# Designing a minibinder against bacterial shikimate kinase

Target, shikimate kinase: MTIFLFGVSNVGKTTTGELLSRKLEYDFYDLDEEVKKFYNTTLEDFVNTGSLEERDWKRGRVIDMVMRKKGNKVFSITPIAYPEHFNRYLACEDVLAIELQDSSEHIFDRPVFSDENDHVYKDDDYKNAHRDYYIREIKKDIWAYTPSFLRVKNKFYMDGDSPERVMERIVAEYGLK

Starting binder: MKTVEDLFRFLKENYPQAFDFLAETDFSDEELVQPLREILSRFAKENGLDVEEGFEEFKRLKSAAIAEKREELAAQ

Predicted complex (target, then binder):
């Protein structure tokens, strides 16, 4: 079984995916990490090379590679503007595709980094001083990726819950074991 | 989902945050219109619809919904 997690940047796909994979004892894949490994590149170099269409095609090749691996998976998918690179998997019986959603305000208010050993390292003063600007940018991002996520059947509204609470709600809603 | 009305209702129900943002936009801004054109292009291709007719119908539905809301508020 493969669980795809879709959603806009900073919605919490990777954090939720890691918790979900540990809870279910599934393998975890993050598309950005797999792209770095497959193409032997940094994300900085990758995003500055070629067109968005070319980059999404390359992302599609990595999705195909991960989907050929055996075992149950949780797969966090970097926002892809060209959904033809994942659409064929959405109809598979052994695939659960979930779009994680939240309000622009909840996304803005989420901690970017949280670790008891390293502390949260974010520019809170600058970020809070520019709240209206960042909330509008998040709304633009949500709108820009709406066409790509249109056919992802399961829409999951996080409602500002903690990653642990979101993971528990996903397990309960979809009856995951 | 077969008609542009079905698509309009679907977006209101499943993407309220994106739909509210779209409702605040002026369609004269091509950058903000582009995601709607992409949605309609894919939808029309699947349903054998004319993309430009679909776009004009979507704009009419949006305008009608805004006008209906204003009439309701004015009647309070």
């Amino acid at each position: 079984m493969t669980i795809f997690l879709f959603g806009v940047s900073n919605v919490g796909k990777t954090t939720t995916g890691e918790l979900l994979s540990r809870k279910l004892e599934y393998d975890f894949y993050d598309l950005d990490e797999e792209v770095k490994k497959f193409y032997n590149t940094t994300l900085e170099d990758f995003v500055n090379t070629g067109s968005l269409e070319e980059r999404d095609w390359k992302r599609g090749r990595v999705i195909d590679m991960v989907m050929r691996k055996k075992g149950n998976k949780v797969f966090s998918i970097t926002p892809i503007a060209y959904p033809e690179h994942f659409n064929r998997y959405l109809a598979c019986e052994d695939v659960l595709a979930i779009e994680l959603q939240d309000s622009s305000e909840h996304i803005f208010d989420r901690p970017v980094f949280s670790d008891e050993n390293d502390h949260v390292y974010k520019d809170d003063d600058y970020k809070n001083a520019h709240r209206d600007y960042y909330i509008r940018e998040i709304k633009k991002d949500i709108w820009a990726y709406t066409p790509s996520f249109l056919r992802v059947k399961n829409k999951f509204y996080m409602d500002g819950d903690s990653p642990e609470r979101v993971m528990e709600r996903i397990v309960a809603e979809y009856g995951l074991k | 989902m077969k008609t542009v009305e079905d698509l309009f209702r679907f977006l209101k129900e499943n993407y309220p945050q994106a739909f509210d943002f779209l409702a605040e936009t002026d369609f004269s801004d091509e950058e903000l219109v582009q995601p709607l054109r992409e949605i309609l292009s894919r939808f029309a291709k699947e349903n054998g619809l004319d993309v430009e007719e679909g776009f004009e119908e979507f704009k009419r539905l949006k305008s009608a919904a805004i006008a209906e809301k204003r009439e309701e508020l004015a009647a309070q």

Structures and outcomes alike are computed, so a prediction, not an experiment, decides how each mutant ranks.

## Ala18→Gly, Leu22→Met

Q: In the binder's second helix, Ala18 and Leu22 rest against target Trp143. How do glycine and methionine fare there?

A: The mutant ranks far better and becomes the template for further substitutions. Met22 stays against Trp143, while binder Gln17 gains target Ser103 and Ile142, and binder Glu24 pairs with target Arg136. Removing alanine's methyl may let the helix settle closer, though neither substitution is tested alone.

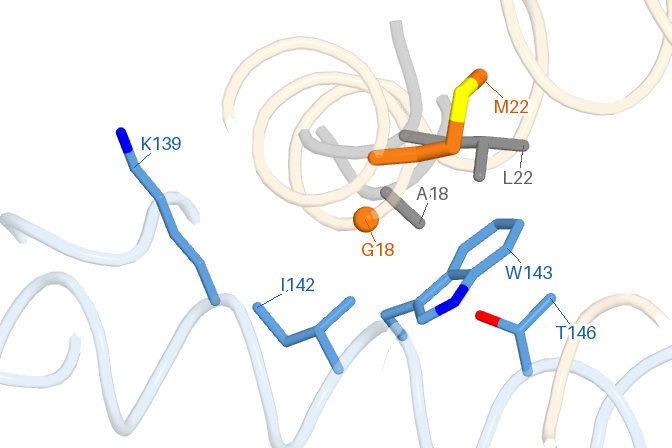
Ala18→Gly and Leu22→Met, with old side chains gray, new ones orange, and target Lys139, Ile142, Trp143 and Thr146 blue. In every panel, a dashed line is a polar contact in that particular model; the text counts only contacts that most of the models share.

## Phe21→Asn, Met22→Tyr

Q: Binder Phe21 lies against target Arg136, Lys139, Lys140 and Trp143, the last shared with Met22. What do Phe21→Asn and Met22→Tyr do?

A: They rank far worse, leaving no reliable placement. Asparagine probably cannot cover the surface that the phenyl ring did, and tyrosine may crowd Trp143.

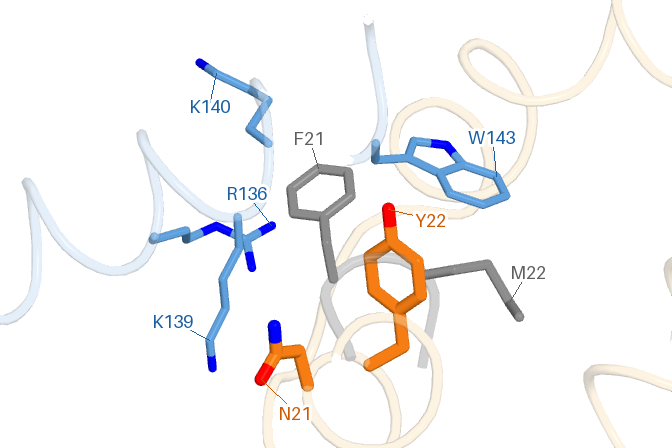
Phe21→Asn and Met22→Tyr, overlaid on the template's pose, with target Arg136, Lys139, Lys140 and Trp143.

## Phe19→His, Pro35→Gly

Q: Binder Phe19 grazes target Trp143, while Pro35, in the third helix, meets target Trp143, Ala144 and Pro147. What about histidine and glycine, respectively?

A: This pair ranks far worse, with an uncertain pose. Lost nonpolar packing at either position could be responsible.

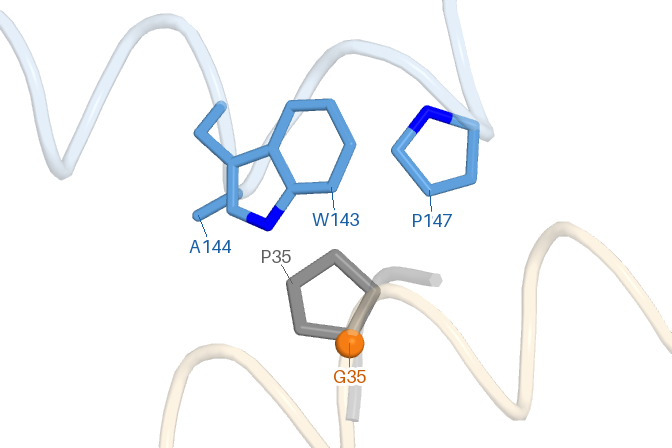
Pro35→Gly, overlaid on the template's pose, with target Trp143, Ala144 and Pro147.

## Phe19→Leu, Met22→Lys, Arg42→Lys

Q: Binder Phe19 and Met22 border target Trp143, while Arg42 touches target Pro83 and hydrogen-bonds to Pro147's backbone. What follows Phe19→Leu, Met22→Lys and Arg42→Lys?

A: The mutant ranks far worse and cannot be placed confidently. One suspect is Lys22, which brings charge to a nonpolar contact.

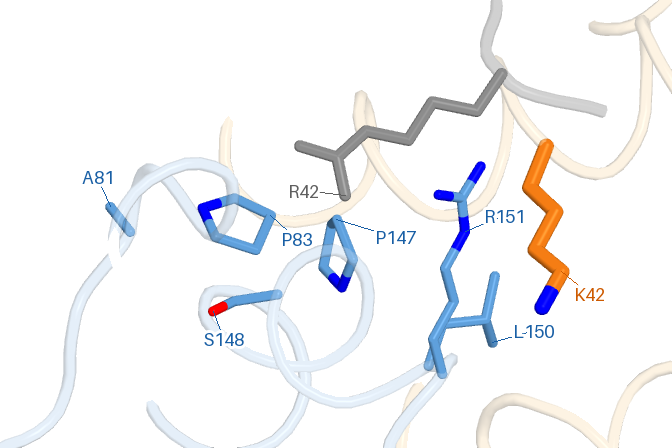
Arg42→Lys, overlaid on the template's pose, with target Pro83, Pro147 and Arg151.

## Leu36→Val, Glu46→Asp

Q: In the binder's third helix, Leu36 contacts target Trp143 and Glu46 forms a salt bridge with target Arg151. What if they shorten to valine and aspartate?

A: The result ranks far worse. Both contacts survive, so they do not explain it. Elsewhere, binder Glu24 loses its salt bridges and Gln17 leaves target Ile142, suggesting a shifted fit.

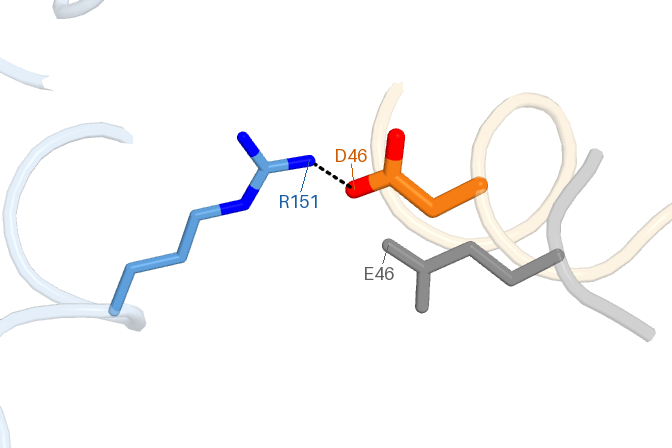
Glu46→Asp with target Arg151.

## Asp29→Tyr, Glu31→Tyr

Q: Binder loop residue Asp29 has no consistent partner, while Glu31 pairs with target Lys140. How does tyrosine do at both?

A: It ranks far worse. Tyr29 finds no steady contact, and Tyr31 touches Lys140 without the salt bridge, a plausible cost.

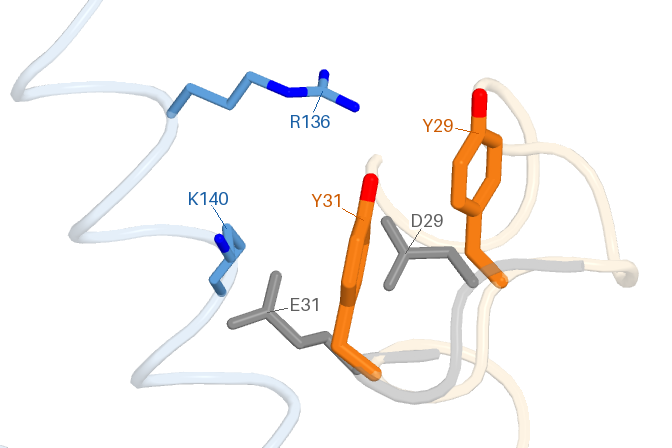
Asp29→Tyr and Glu31→Tyr with target Arg136 and Lys140.

## Gln17→Leu, Pro35→Ile

Q: Binder Gln17 hydrogen-bonds to target Ser104's backbone, and Pro35 nestles against target Trp143, Ala144 and Pro147. What happens with leucine and isoleucine?

A: The mutant ranks far worse, its position unresolved. Leucine's side chain cannot hydrogen-bond, and isoleucine may fit proline's niche poorly.

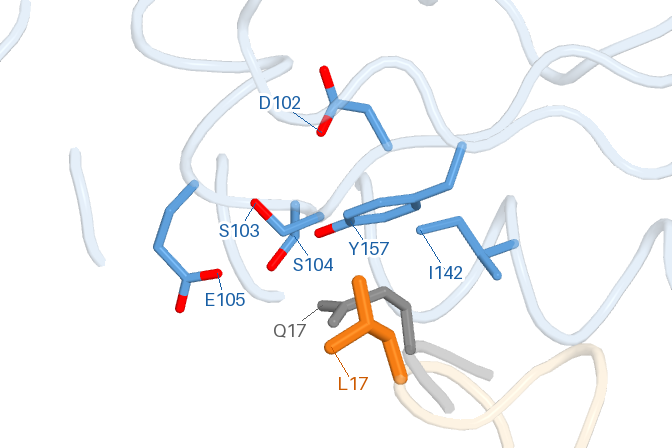
Gln17→Leu with target Ser103, Ser104 and Ile142.

## Leu11→Phe, Asp20→Ala

Q: Leu11, in the binder's first helix, brushes target Thr146 and Leu150, while Asp20 just reaches target Lys139. What comes of phenylalanine and alanine?

A: Together they rank far worse, without a dependable pose. Added bulk, or a lost negative charge near Lys139, might explain it.

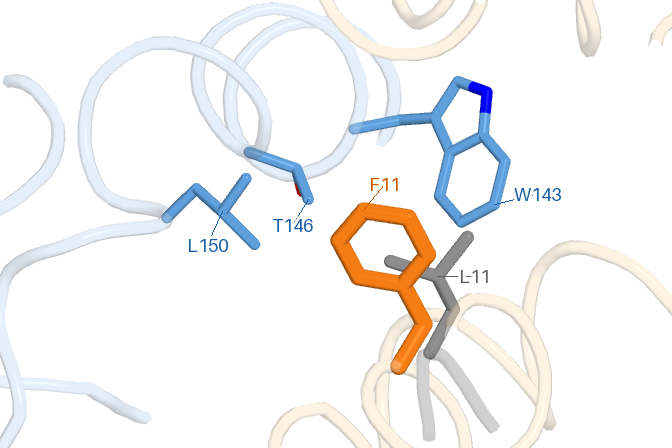
Leu11→Phe with target Trp143, Thr146 and Leu150.

## Leu11→Gln, Phe21→Trp, Pro35→Gly

Q: Binder Leu11 skims target Leu150, while Phe21 and Pro35 both contact target Trp143. How do glutamine, tryptophan and glycine compare?

A: They rank far worse, and no clear arrangement emerges. Both mutants containing Pro35→Gly fare badly, but neither isolates it.

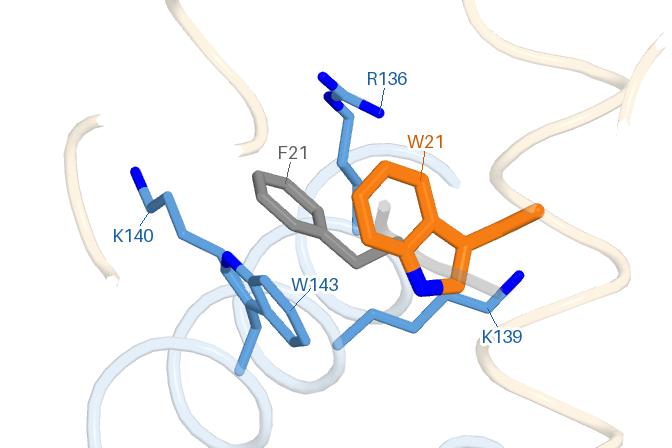
Phe21→Trp, overlaid on the template's pose, with target Arg136, Lys139, Lys140 and Trp143.

## Asp20→Glu, Arg42→Glu

Q: Binder Asp20 scarcely reaches target Lys139, and Arg42 leans on target Pro83 and Pro147. What if both become glutamate?

A: The mutant ranks better and becomes the template. Glu20 forms a salt bridge with Lys139, and Glu42 takes over target Arg151 from binder Glu46. Longer reach at 20 and reversed charge at 42 plausibly suit these basic partners.

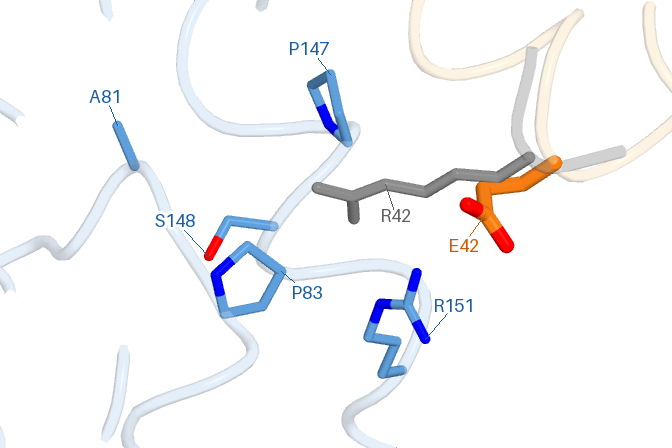
Arg42→Glu with target Pro83, Pro147 and Arg151.

## Gln17→Arg, Glu20→Asn, Leu32→Ala

Q: Binder Gln17 hydrogen-bonds to target Ser104, Glu20 pairs with target Lys139, and Leu32's backbone hydrogen-bonds to target Trp143. What do arginine, asparagine and alanine bring?

A: They rank far worse, with no trustworthy pose. Adding positive charge while removing an acid probably clashes with this basic surface.

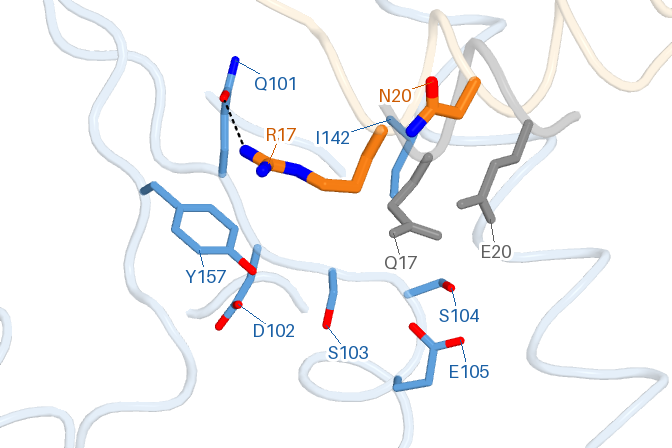
Gln17→Arg and Glu20→Asn with target Ser103, Ser104 and Ile142.

## Glu20→Gln, Glu42→Lys

Q: Binder Glu20 and Glu42 pair with target Lys139 and Arg151. Where do Glu20→Gln and Glu42→Lys leave the design?

A: It ranks far worse, and its placement is doubtful. Neither replacement can form those salt bridges, and Lys42 may repel Arg151.

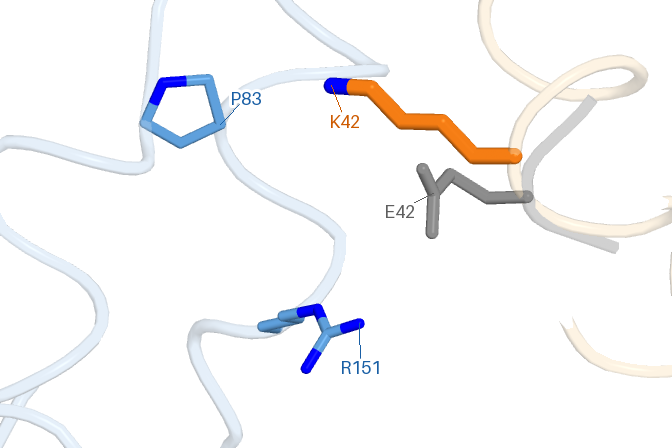
Glu42→Lys with target Pro83 and Arg151.

## Gln17→Ser, Phe21→Asp, Glu24→Tyr

Q: Binder Gln17 meets target Ser104, Phe21 covers target Trp143, and loop residue Glu24 bridges target Arg136 and Lys139. What about serine, aspartate and tyrosine?

A: This mutant ranks far worse and lacks a settled pose. An acid at 21 presumably cannot make up for the lost ring and Glu24's salt bridges.

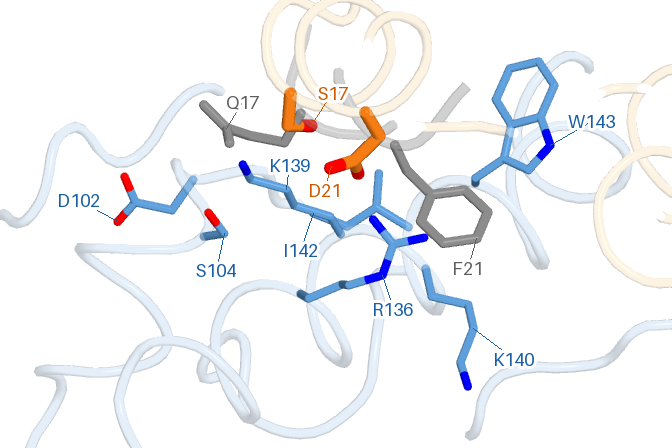
Gln17→Ser and Phe21→Asp, overlaid on the template's pose, with target Ser104, Arg136, Lys139 and Trp143.

## Tyr15→Arg, Gly18→Val

Q: Binder loop residue Tyr15 hydrogen-bonds to target Glu99, Lys155 and Phe149's backbone, while Gly18 grazes target Trp143. How do arginine and valine fare?

A: They rank far worse, although Arg15 pairs with Glu99 and Val18 contacts Trp143. Binder Gln17 loses its hydrogen bond to target Ser104 and Glu20 its salt bridge, perhaps because valine pushes the helix outward.

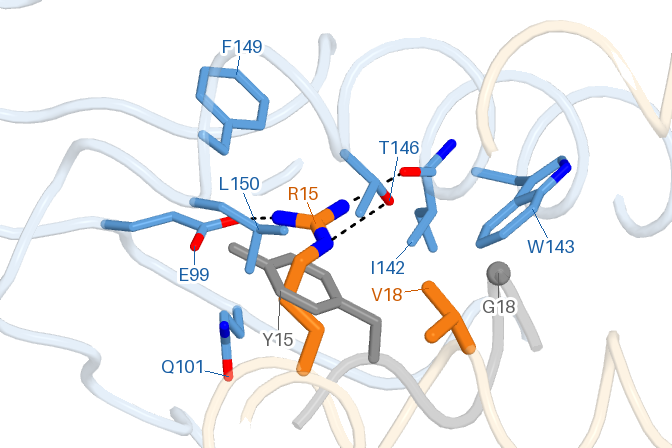
Tyr15→Arg and Gly18→Val with target Glu99, Trp143, Thr146 and Phe149.

## Gln17→Leu, Phe21→Asp, Met22→Val

Q: Binder Gln17 touches target Ser103, Ser104 and Ile142, while Phe21 and Met22 share target Trp143. What follows with leucine, aspartate and valine?

A: The trio ranks far worse, with no convincing placement. Reduced packing around Trp143 and a lost hydrogen bond are likely contributors.

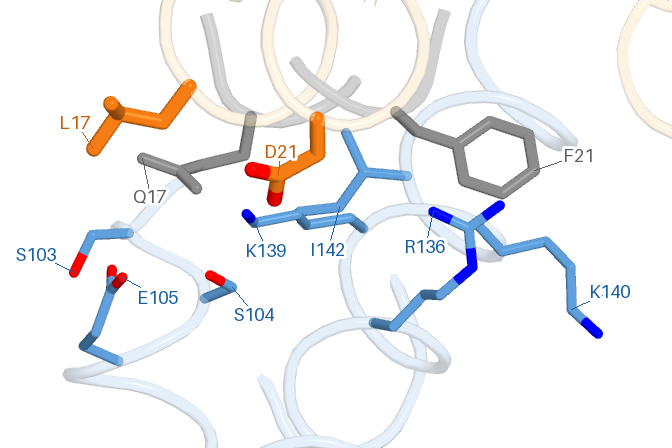
Gln17→Leu and Phe21→Asp, overlaid on the template's pose, with target Ser104, Arg136, Lys139 and Lys140.

## Gln17→Ser, Met22→Pro, Leu40→Phe

Q: Binder Gln17 contacts target Ser104, Met22 meets target Trp143, and Leu40 has no regular target partner. What do serine, proline and phenylalanine do?

A: The mutant ranks far worse, its pose uncertain. Proline may disrupt the second helix, though the other substitutions could contribute.

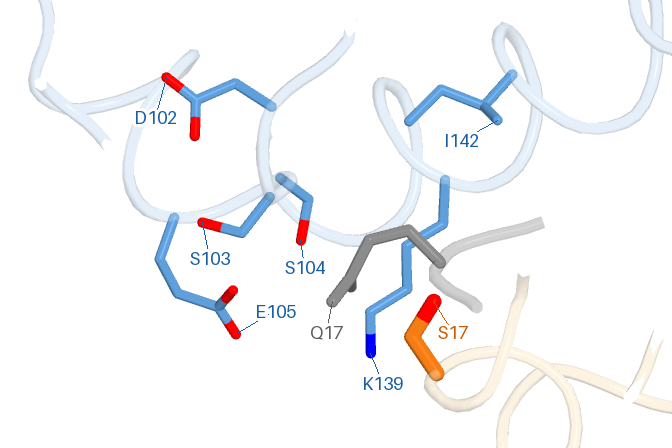
Gln17→Ser, overlaid on the template's pose, with target Ser103, Ser104 and Ile142.

## Gln17→Asp, Leu32→Val, Val51→Leu

Q: Binder Gln17 hydrogen-bonds to target Ser104, Leu32's backbone to target Trp143, and Val51, in the fourth helix, has no lasting target contact. How do aspartate, valine and leucine compare?

A: They rank better and are kept. Asp17 hydrogen-bonds to Ser104's side chain and backbone and touches target Lys139, while Val32 keeps the backbone bond and adds packing against Trp143. These gains may offset Asp17's closeness to the target's acidic Glu105 and the loss of binder Glu24's salt bridges.

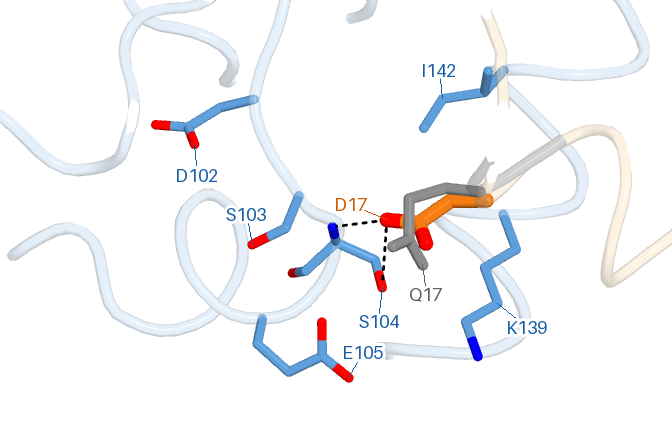
Gln17→Asp with target Ser104, Glu105 and Lys139.

## What this target wants

The best design ranks far better than the start, carrying Gln17→Asp, Ala18→Gly, Asp20→Glu, Leu22→Met, Leu32→Val, Arg42→Glu and Val51→Leu.

Final binder: MKTVEDLFRFLKENYPDGFEFMAETDFSDEEVVQPLREILSEFAKENGLDLEEGFEEFKRLKSAAIAEKREELAAQ

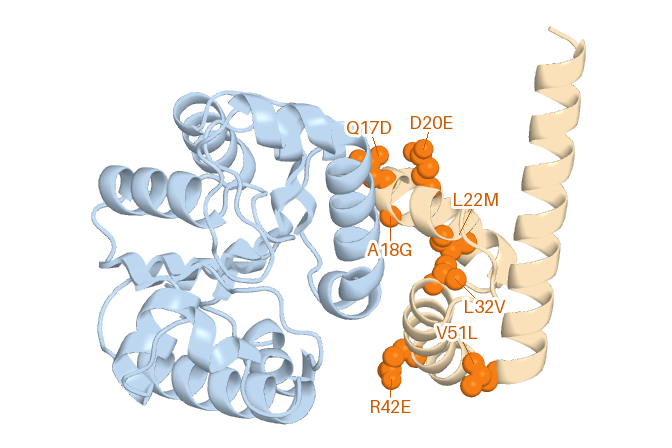
The final complex, with the target pale blue, the binder pale orange and side chains that differ from the start as orange spheres.

The predictions favor a nonpolar cradle around target Trp143, built from binder Phe21, Met22, Val32, Pro35, Leu36 and Ile39, with tiny Gly18 alongside. Binder Phe10 and Leu11 cover target Leu150, and Tyr15 supplies both a ring and hydrogen bonds to target Glu99 and Lys155.

Around this core they favor acids: binder Glu20, Glu31 and Glu42 face target Lys139, Lys140 and Arg151, while binder Asp17 accepts hydrogen bonds from target Ser104.

Because substitutions always come in groups, single-position lessons remain inferences. With that caution, the predictions argue against removing those glutamates, putting positive charge at 17, 22 or 42, adding bulk at 18, and replacing Phe21 or Pro35.